A minibinder against an actinomycete pyridoxamine 5'-phosphate oxidase domain protein

The target was a pyridoxamine 5'-phosphate oxidase N-terminal domain-containing protein from Actinomycetes.

Target sequence: MPSWQPDWSAVPAPLADFWTEYHLCTLSTLDRDGAPHAVPVGATLDVEQQCAWVITRRGSQKVRNLLRDPRLSITQVDRGRWASIVGTGEVLEDDESVARACAMYAARYRPPTPNPERVAVRVAVARIRGSAQVLASE

Starting binder sequence: SEELERQAQELGAAYLQLHAAYAEIFAELEASSGSEEDFKALEEAYEKIQKAFLDIFFENYADL

The predicted pose of the binder on its target:
């Protein structure tokens, strides 16, 4: 199975493009009993900050899951193309992190509405798996 | 709310079913030597439906 181990100076162009395109993602986290929990989210790949982002609401199930066990995946599919970020998420509430995550979200999707409950999940990317055409080098 | 979260999950599941439907139709076109116009029509229909799902999600459910 093809994968990209992070080398942020050499992100394949198709991979970067796929994470810029307008796509809905699925975030997978772990419930208390270890069962997978999957919800649709917007997500962004931040090459400059060398991470991925999800904006969400404090107190949501995904946030409660990540505070207990930070392991996650973020997957998106577009016809025969797919990519899955595998990594760990840190829930951040500081204004700088939330503002960065919101700016990345706005560039990919649309400006987020004001939300005093908003938090940012910063994702440390362990690897990205995907279809060969998304991971193509050269 | 829990109802909004349930609706968002149903939308996400339906969105993934779009990809499955696309794959089935694409495979049928390949198997029957479908025309270039048939493939173009599939791509255009997919793109319209996919955009509709995304617009609905990001307008109504994205902050959950």
């Amino acid at each position: 199975m093809p994968s990209w181990q992070p080398d942020w100076s050499a992100v394949p162009a198709p991979l970067a493009d796929f994470w810029t395109e307008y796509h809905l993602c699925t975030l997978s986290t772990l419930d208390r009993d270890g069962a997978p929990h999957a919800v649709p989210v917007g997500a962004t790949l931040d090459v400059e900050q060398q991470c991925a982002w999800v904006i969400t609401r404090r107190g949501s199930q995904k946030v409660r899951n990540l505070l207990r066990d930070p392991r996650l995946s973020i997957t998106q599919v577009d016809r025969g193309r797919w990519a899955s970020i595998v990594g760990t998420g840190e829930v951040l509430e500081d204004d700088e992190s939330v503002a960065r995550a919101c700016a990345m979200y706005a560039a990919r999707y649309r400006p987020p509405t004001p939300n005093p409950e908003r938090v940012a999940v910063r994702v440390a990317v362990a690897r990205i798996r995907g279809s060969a055409q998304v991971l193509a080098s050269e | 709310s829990e109802e909004l979260e349930r609706q968002a999950q149903e939308l996400g599941a339906a969105y993934l079913q779009l990809h499955a439907a696309y794959a089935e139709i694409f495979a049928e076109l390949e198997a029957s030597s479908g025309s270039e116009e048939d493939f173009k029509a599939l791509e255009e229909a997919y793109e319209k439906i996919q955009k509709a799902f995304l617009d609905i999600f990001f307008e109504n459910y994205a902050d959950l």

All structures and binding effects described here were predicted by computation, and none was measured in a laboratory.

The first trial changed the binder's alanine 8 to valine. The alanine, on the first helix, only grazed target Pro40. Computed binding stayed about the same, and the starting design was retained. Val8 rested against the proline, while binder Leu64 lost a backbone hydrogen bond to target Thr56. A little more nonpolar contact here apparently brought no net gain.

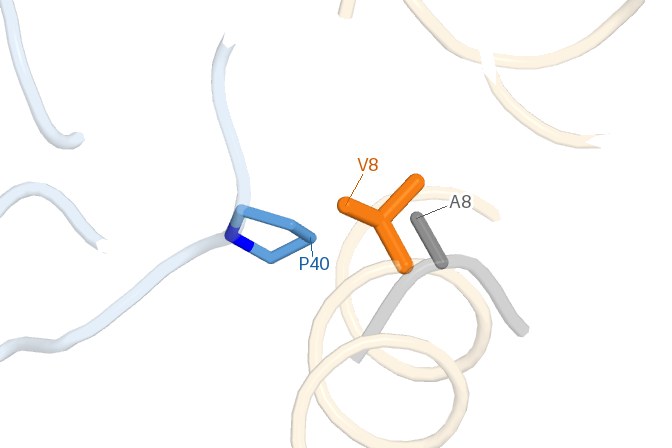
Alanine 8 to valine is shown beside target Pro40, with the old side chain in gray, the new one in orange and the target in blue. Dashes in these pictures mark polar contacts in a single prediction; the text goes by what most predictions agree on, which may be fewer bonds.

The second trial combined glutamate 5 to tyrosine with leucine 54 to tyrosine. Glu5 had formed a salt bridge with target Arg57, and Leu54, on the second helix, had nestled against the target loop of Tyr22, His23 and Leu24. The pair was computed to be unfavorable and was dropped. Tyr5 traded the salt bridge for contact with target His37, Val39 and Gln61. Tyr54 made hydrogen bonds to the loop, but binder Gln50 and Asp55 lost theirs to target Tyr22. Either the missing charge pair or the bulkier ring at the loop could have been responsible.

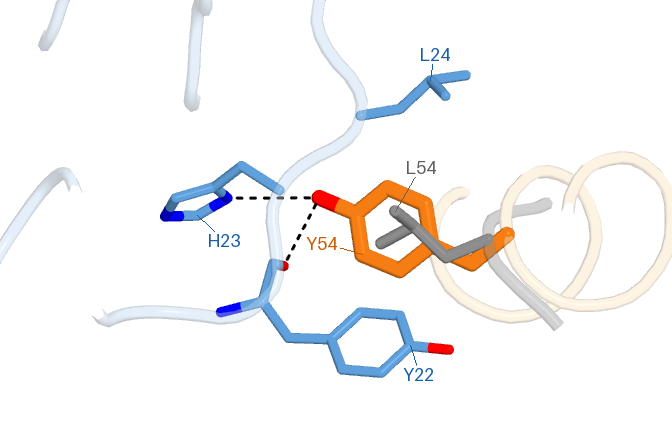
Leucine 54 to tyrosine is shown with target Tyr22, His23 and Leu24.

The third trial changed tyrosine 46 to phenylalanine and glutamine 50 to lysine, both on the second helix. Tyr46 had lain against target Arg79 and hydrogen-bonded to Asp78, while Gln50 had bonded to target His23 and the backbone of Tyr22. Computed binding went up, and this became the best design so far. Phe46 preserved the contact with the arginine without a hydroxyl. Lys50 kept a bond to target His23 and formed a salt bridge with Asp78, although it lay near the positive charge of Arg79. Giving the aspartate a charged partner may have helped, but neither swap was tested alone.

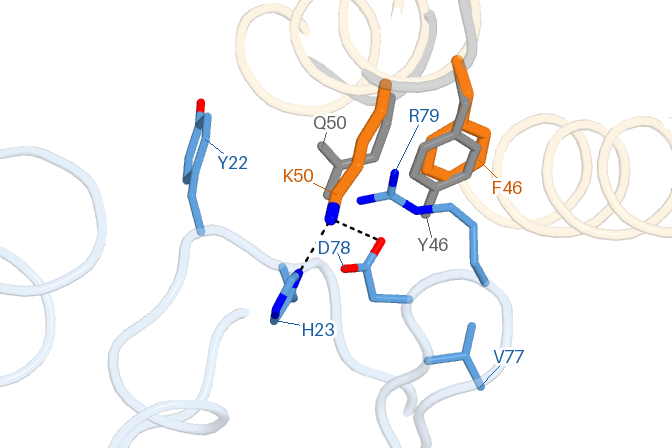
Glutamine 50 to lysine and tyrosine 46 to phenylalanine are shown with target Tyr22, His23, Val77, Asp78 and Arg79.

In the fourth trial the swap was aspartate 63 to lysine, in the binder's tail. Asp63 had made a salt bridge with target Arg118 and had touched and hydrogen-bonded to Asn115. The variant was predicted to bind more weakly and was set aside. Lys63 made only a backbone hydrogen bond to the asparagine, and binder Leu64 lost its bond to target Lys62. Reversing the charge probably removed a useful attraction to this basic part of the target.

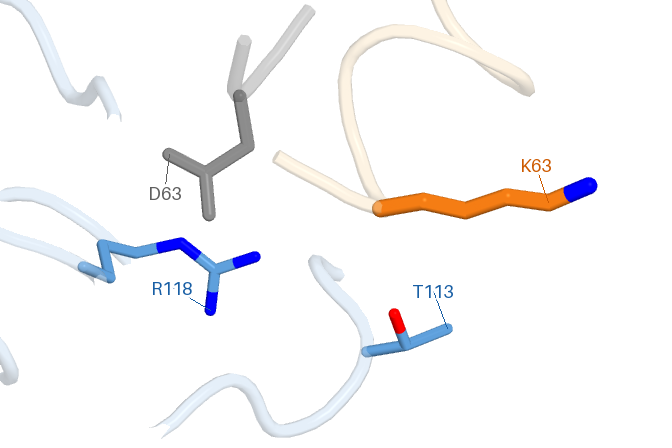
Aspartate 63 to lysine is shown with target Thr113 and Arg118, with the old binder laid onto the new pose.

The fifth trial paired alanine 8 to valine with phenylalanine 46 to asparagine. Ala8 had been just within reach of target Pro40, and Phe46 had leaned on target Arg79. Computed binding went down sharply, and neither swap was kept. Val8 packed against the proline, and Asn46 still touched the arginine. Since the valine had made little difference in the starting design, the likelier cause was position 46, where a small polar amide could not offer the broad face of an aromatic ring.

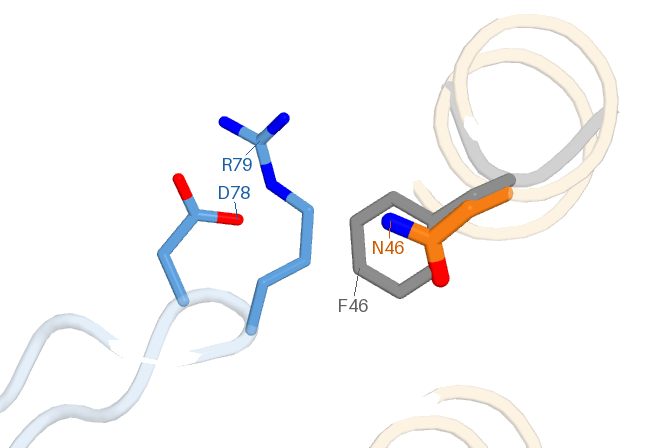
Phenylalanine 46 to asparagine is shown with target Asp78 and Arg79.

The sixth trial changed glutamine 9 to tryptophan and glutamate 43 to glutamine. Gln9 had touched Val39 on a target strand and hydrogen-bonded to the backbone of neighboring Ala38, while Glu43 had formed a salt bridge with target Arg79. Together the swaps were predicted to be harmful, and they were discarded. Trp9 spread over target Ala38, Val39 and Pro40 without the backbone bond, and Gln43 held the arginine through a hydrogen bond alone. The added nonpolar surface seemingly did not repay the weakened polar interactions, though the share of each swap was unknown.

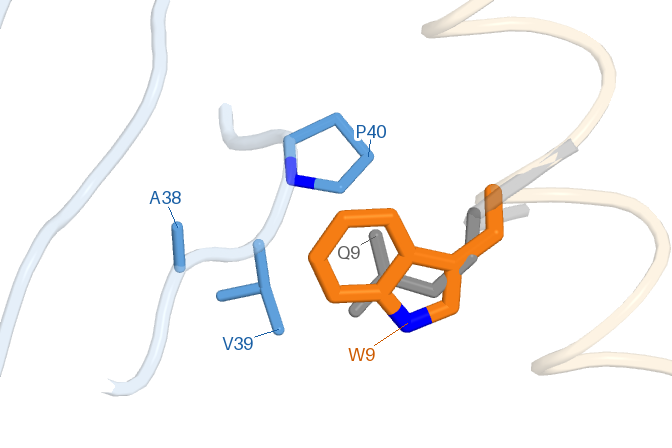
Glutamine 9 to tryptophan is shown with target Ala38, Val39 and Pro40.

The seventh trial combined tyrosine 15 to asparagine with phenylalanine 57 to aspartate. Both rings had rested on target Leu24, and Phe57 had also covered target Pro40 and Val41. The combination was computed to be strongly unfavorable and went no further. The binder shifted on the target, Asn15 scarcely reached the leucine, and Asp57 instead met target Tyr105, Arg110 and Thr113. Binder Asp55 also lost its hydrogen bonds to target Tyr22. Short polar side chains were probably poor partners for the hydrophobic patch that the rings had covered.

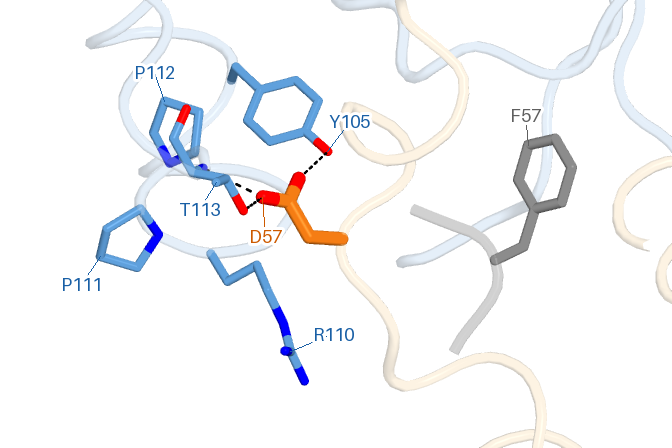
Phenylalanine 57 to aspartate is shown with target Tyr105 and Arg110 through Thr113, with the old binder laid onto the new pose.

The eighth trial changed leucine 54 to glutamate and aspartate 63 to tyrosine. Leu54 had lain across target Tyr22, His23 and Leu24, and Asp63 had engaged target Asn115 and Arg118. Computed binding went down, leaving the best design so far in place. Glu54 touched only target Tyr22, Tyr63 made only a backbone bond to target Asn115, and binder Lys50 lost its salt bridge. Reduced nonpolar packing and lost charge pairing could both have contributed.

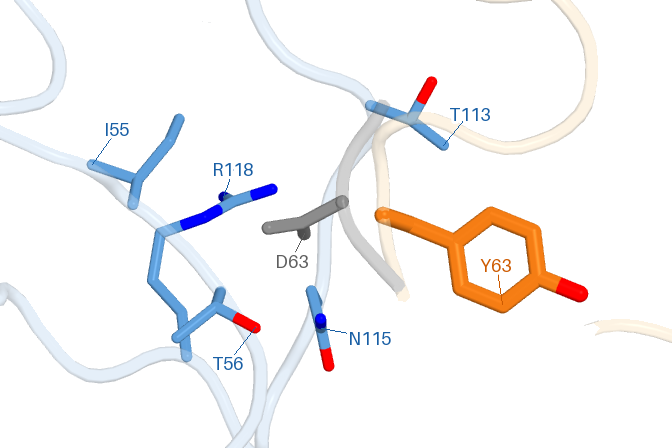
Aspartate 63 to tyrosine is shown with target Ile55, Thr56, Thr113, Asn115 and Arg118.

The ninth trial made a single swap, tyrosine 15 to leucine, where the first helix met target Leu24. It was predicted to be harmful and was not adopted. Leu15 still touched the target leucine, but binder His19, a helical turn away, no longer packed against target Val77 and Asp78. Hydrophobic character alone thus seemed insufficient, and the larger ring may also have helped to position its neighbor.

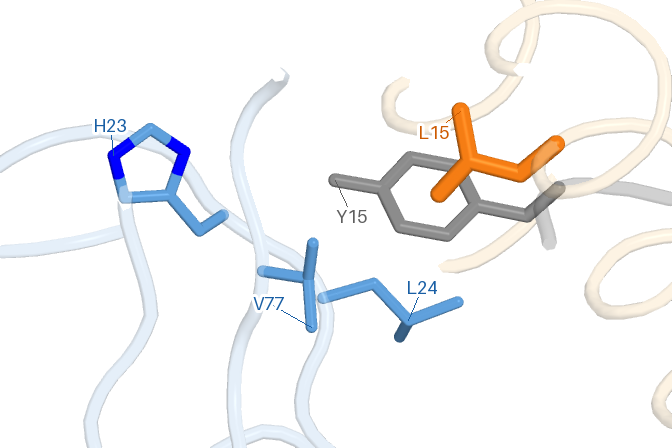
Tyrosine 15 to leucine is shown with target His23, Leu24 and Val77.

The tenth trial changed the binder's tyrosine 22 to tryptophan and aspartate 55 to phenylalanine. Binder Tyr22 had flanked target Arg79, while Asp55 had made side-chain and backbone hydrogen bonds to the target's own Tyr22. This variant was predicted to bind more weakly and was dropped. Trp22 stayed against the arginine, but Phe55 found no lasting partner, and binder Leu54 lost part of its hold on the target loop. The contacts pointed toward position 55 as the cause, without excluding a cost from the tryptophan.

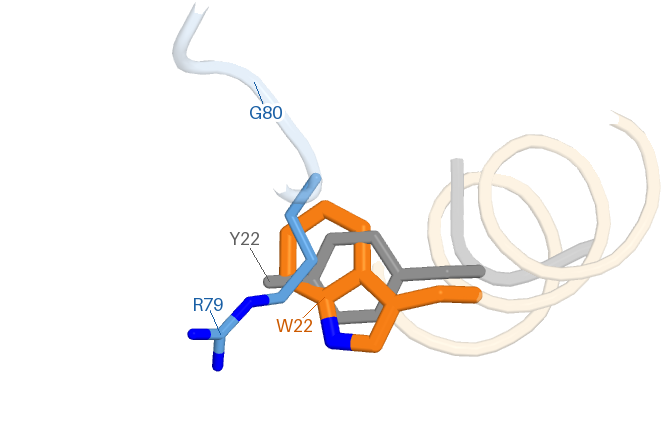
The binder's tyrosine 22 to tryptophan swap is shown with target Arg79 and Gly80.

The eleventh trial changed phenylalanine 46 to glycine, where the ring had lain on target Arg79. Computed binding went down steeply, so the phenylalanine stayed. Gly46 made no consistent contact, and the salt bridge from binder Glu43 to the arginine also disappeared. Together with the asparagine variant, this suggested that the ring supported the arginine among its binder partners. Glycine may also have loosened the helix.

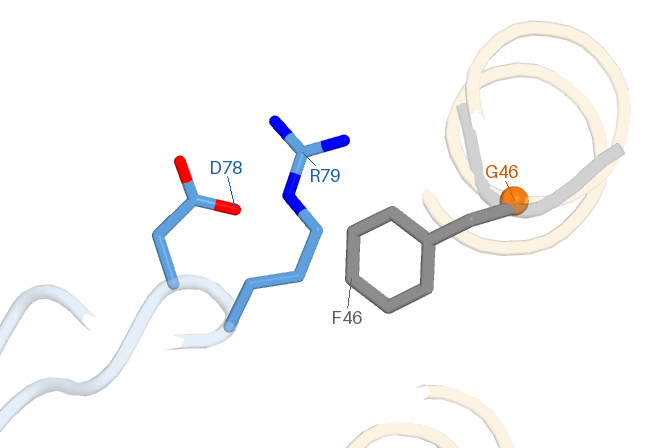
Phenylalanine 46 to glycine is shown with target Asp78 and Arg79.

The twelfth trial paired histidine 19 to arginine with aspartate 63 to tyrosine. His19 had fitted against target Val77 and Asp78 and hydrogen-bonded to the backbone of Arg79, while Asp63 had held target Asn115 and Arg118. The pair was predicted to be very harmful and was set aside. Arg19 retained only the valine contact, and Tyr63 merely brushed target Arg57 and Asn115. The binder probably lost its grip at both sites, although the cost could not be divided between them.

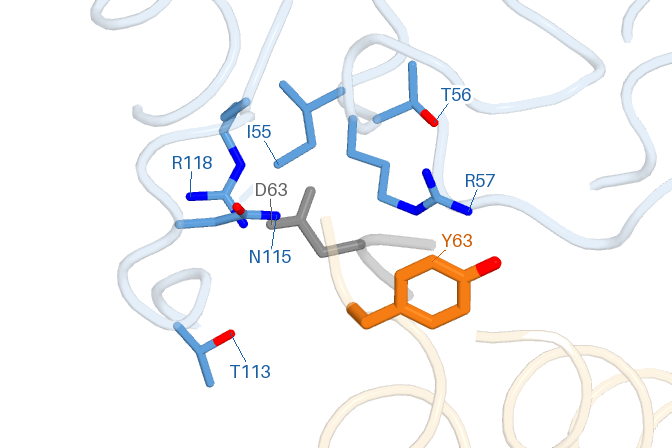
Aspartate 63 to tyrosine is shown with target Ile55, Thr56, Arg57, Thr113, Asn115 and Arg118.

The thirteenth trial changed glutamate 43 to aspartate and leucine 64 to valine. Glu43 had paired with target Arg79, and the backbone of Leu64 had bonded to target Thr56 and Lys62. The swaps were predicted to be harmless but were not carried forward. Asp43 kept the salt bridge, Val64 kept the bond to the lysine, and binder Asp63 gained a backbone bond with target Arg57. Shorter side chains were presumably tolerated because these contacts relied on charge and on backbone atoms.

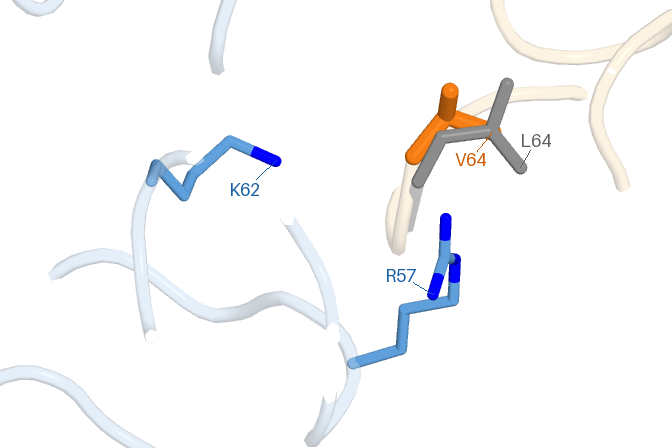
Leucine 64 to valine is shown with target Arg57 and Lys62.

In the fourteenth trial the swap was alanine 23 to asparagine, at a position on the first helix that had made no persistent target contact. The variant was predicted to bind more tightly and became the best design so far. Asn23 reached the backbone of target Arg79 with a hydrogen bond, which plausibly secured that loop further. Binder Asp63 lost its contacts with target Asn115, suggesting that these mattered less than its salt bridge.

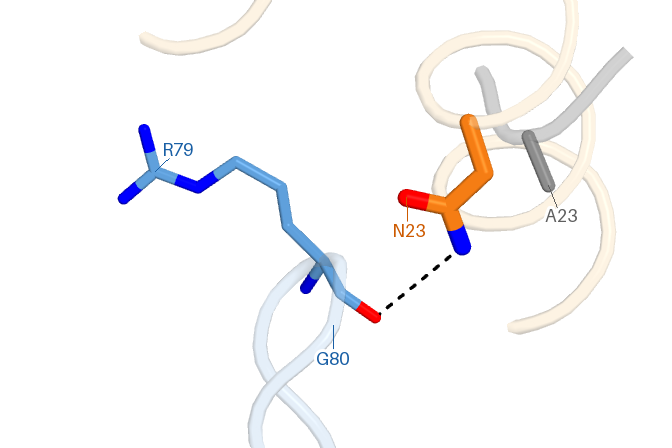
Alanine 23 to asparagine is shown with target Arg79 and Gly80.

The fifteenth trial changed lysine 50 to asparagine. Lys50 had bonded to target His23 and paired with Asp78, close to Arg79. Computed binding was essentially unchanged, and the lysine was retained. Asn50 had no regular target partner and binder Glu47 lost its salt bridge to target Arg79, while binder Asn23 gained a bond to the backbone of target Gly80. That bond and relief from charge repulsion may have offset the losses. In this setting, the lysine's salt bridge appeared dispensable.

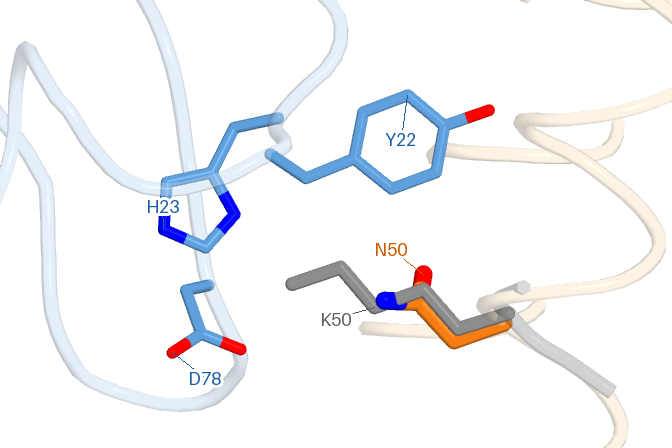
Lysine 50 to asparagine is shown with target Tyr22, His23 and Asp78.

The sixteenth trial combined phenylalanine 53 to methionine with alanine 62 to glycine. Phe53 had made no sustained target contact, and Ala62, in the tail, had only skimmed target Ile55 and Tyr105. The pair was computed to be favorable and was kept. Met53 likewise had no lasting partner, and Gly62 lightly touched target Gly42, Ile55 and Tyr105. Binder Lys50 no longer lay close to target Arg79, but the contacts at the swapped positions did not explain the gain.

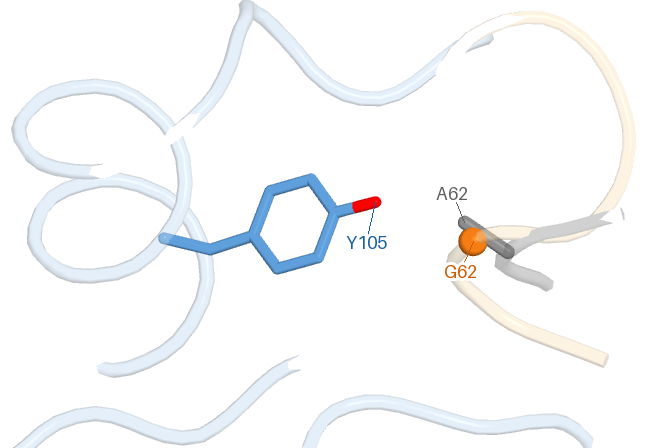
Alanine 62 to glycine is shown with target Tyr105.

That variant was the best overall and was predicted to bind far more tightly than the start. It carried tyrosine 46 to phenylalanine, glutamine 50 to lysine, alanine 23 to asparagine, phenylalanine 53 to methionine and alanine 62 to glycine.

Final binder sequence: SEELERQAQELGAAYLQLHAAYNEIFAELEASSGSEEDFKALEEAFEKIKKAMLDIFFENYGDL

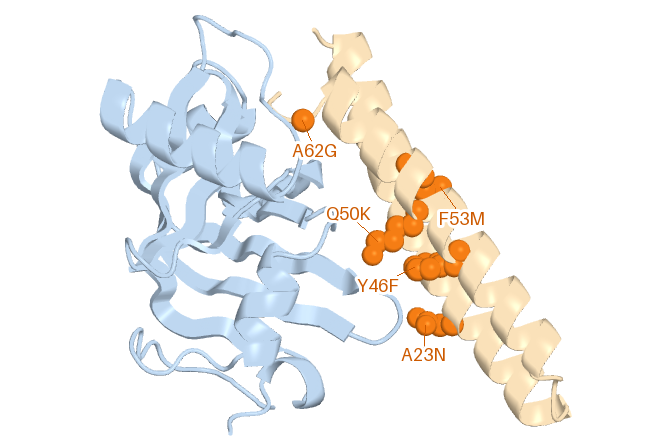
The whole final complex is shown with the target in pale blue, the binder in pale orange and the side chains that differ from the start as orange spheres.

Taken together, the predictions favored a binder that surrounded target Arg79, with an aromatic ring at binder position 46, another at 22, acidic side chains at 43 and 47, and His19 and Asn23 bonding to the arginine's backbone. Single swaps supported Phe46 and Asn23 most directly. Around target Leu24, the favored designs placed the large hydrophobic side chains of binder Tyr15, Leu54, Phe57 and Phe58, the last of which was never varied, with Asp55 bonding to target Tyr22. They also kept a negative charge at binder position 63 for target Arg118, along with binder Glu5 for target Arg57 and binder Gln9 for the backbone of target Ala38.

The predictions allowed some latitude at binder positions 8, 50 and 64, and a shorter acid at 43. They disfavored a small residue at 46, leucine at 15 and loss of the acid at 63. On the less direct evidence of paired swaps, they also disfavored polar or charged replacements on the hydrophobic patch, and bulky residues that gave up an existing hydrogen bond or salt bridge.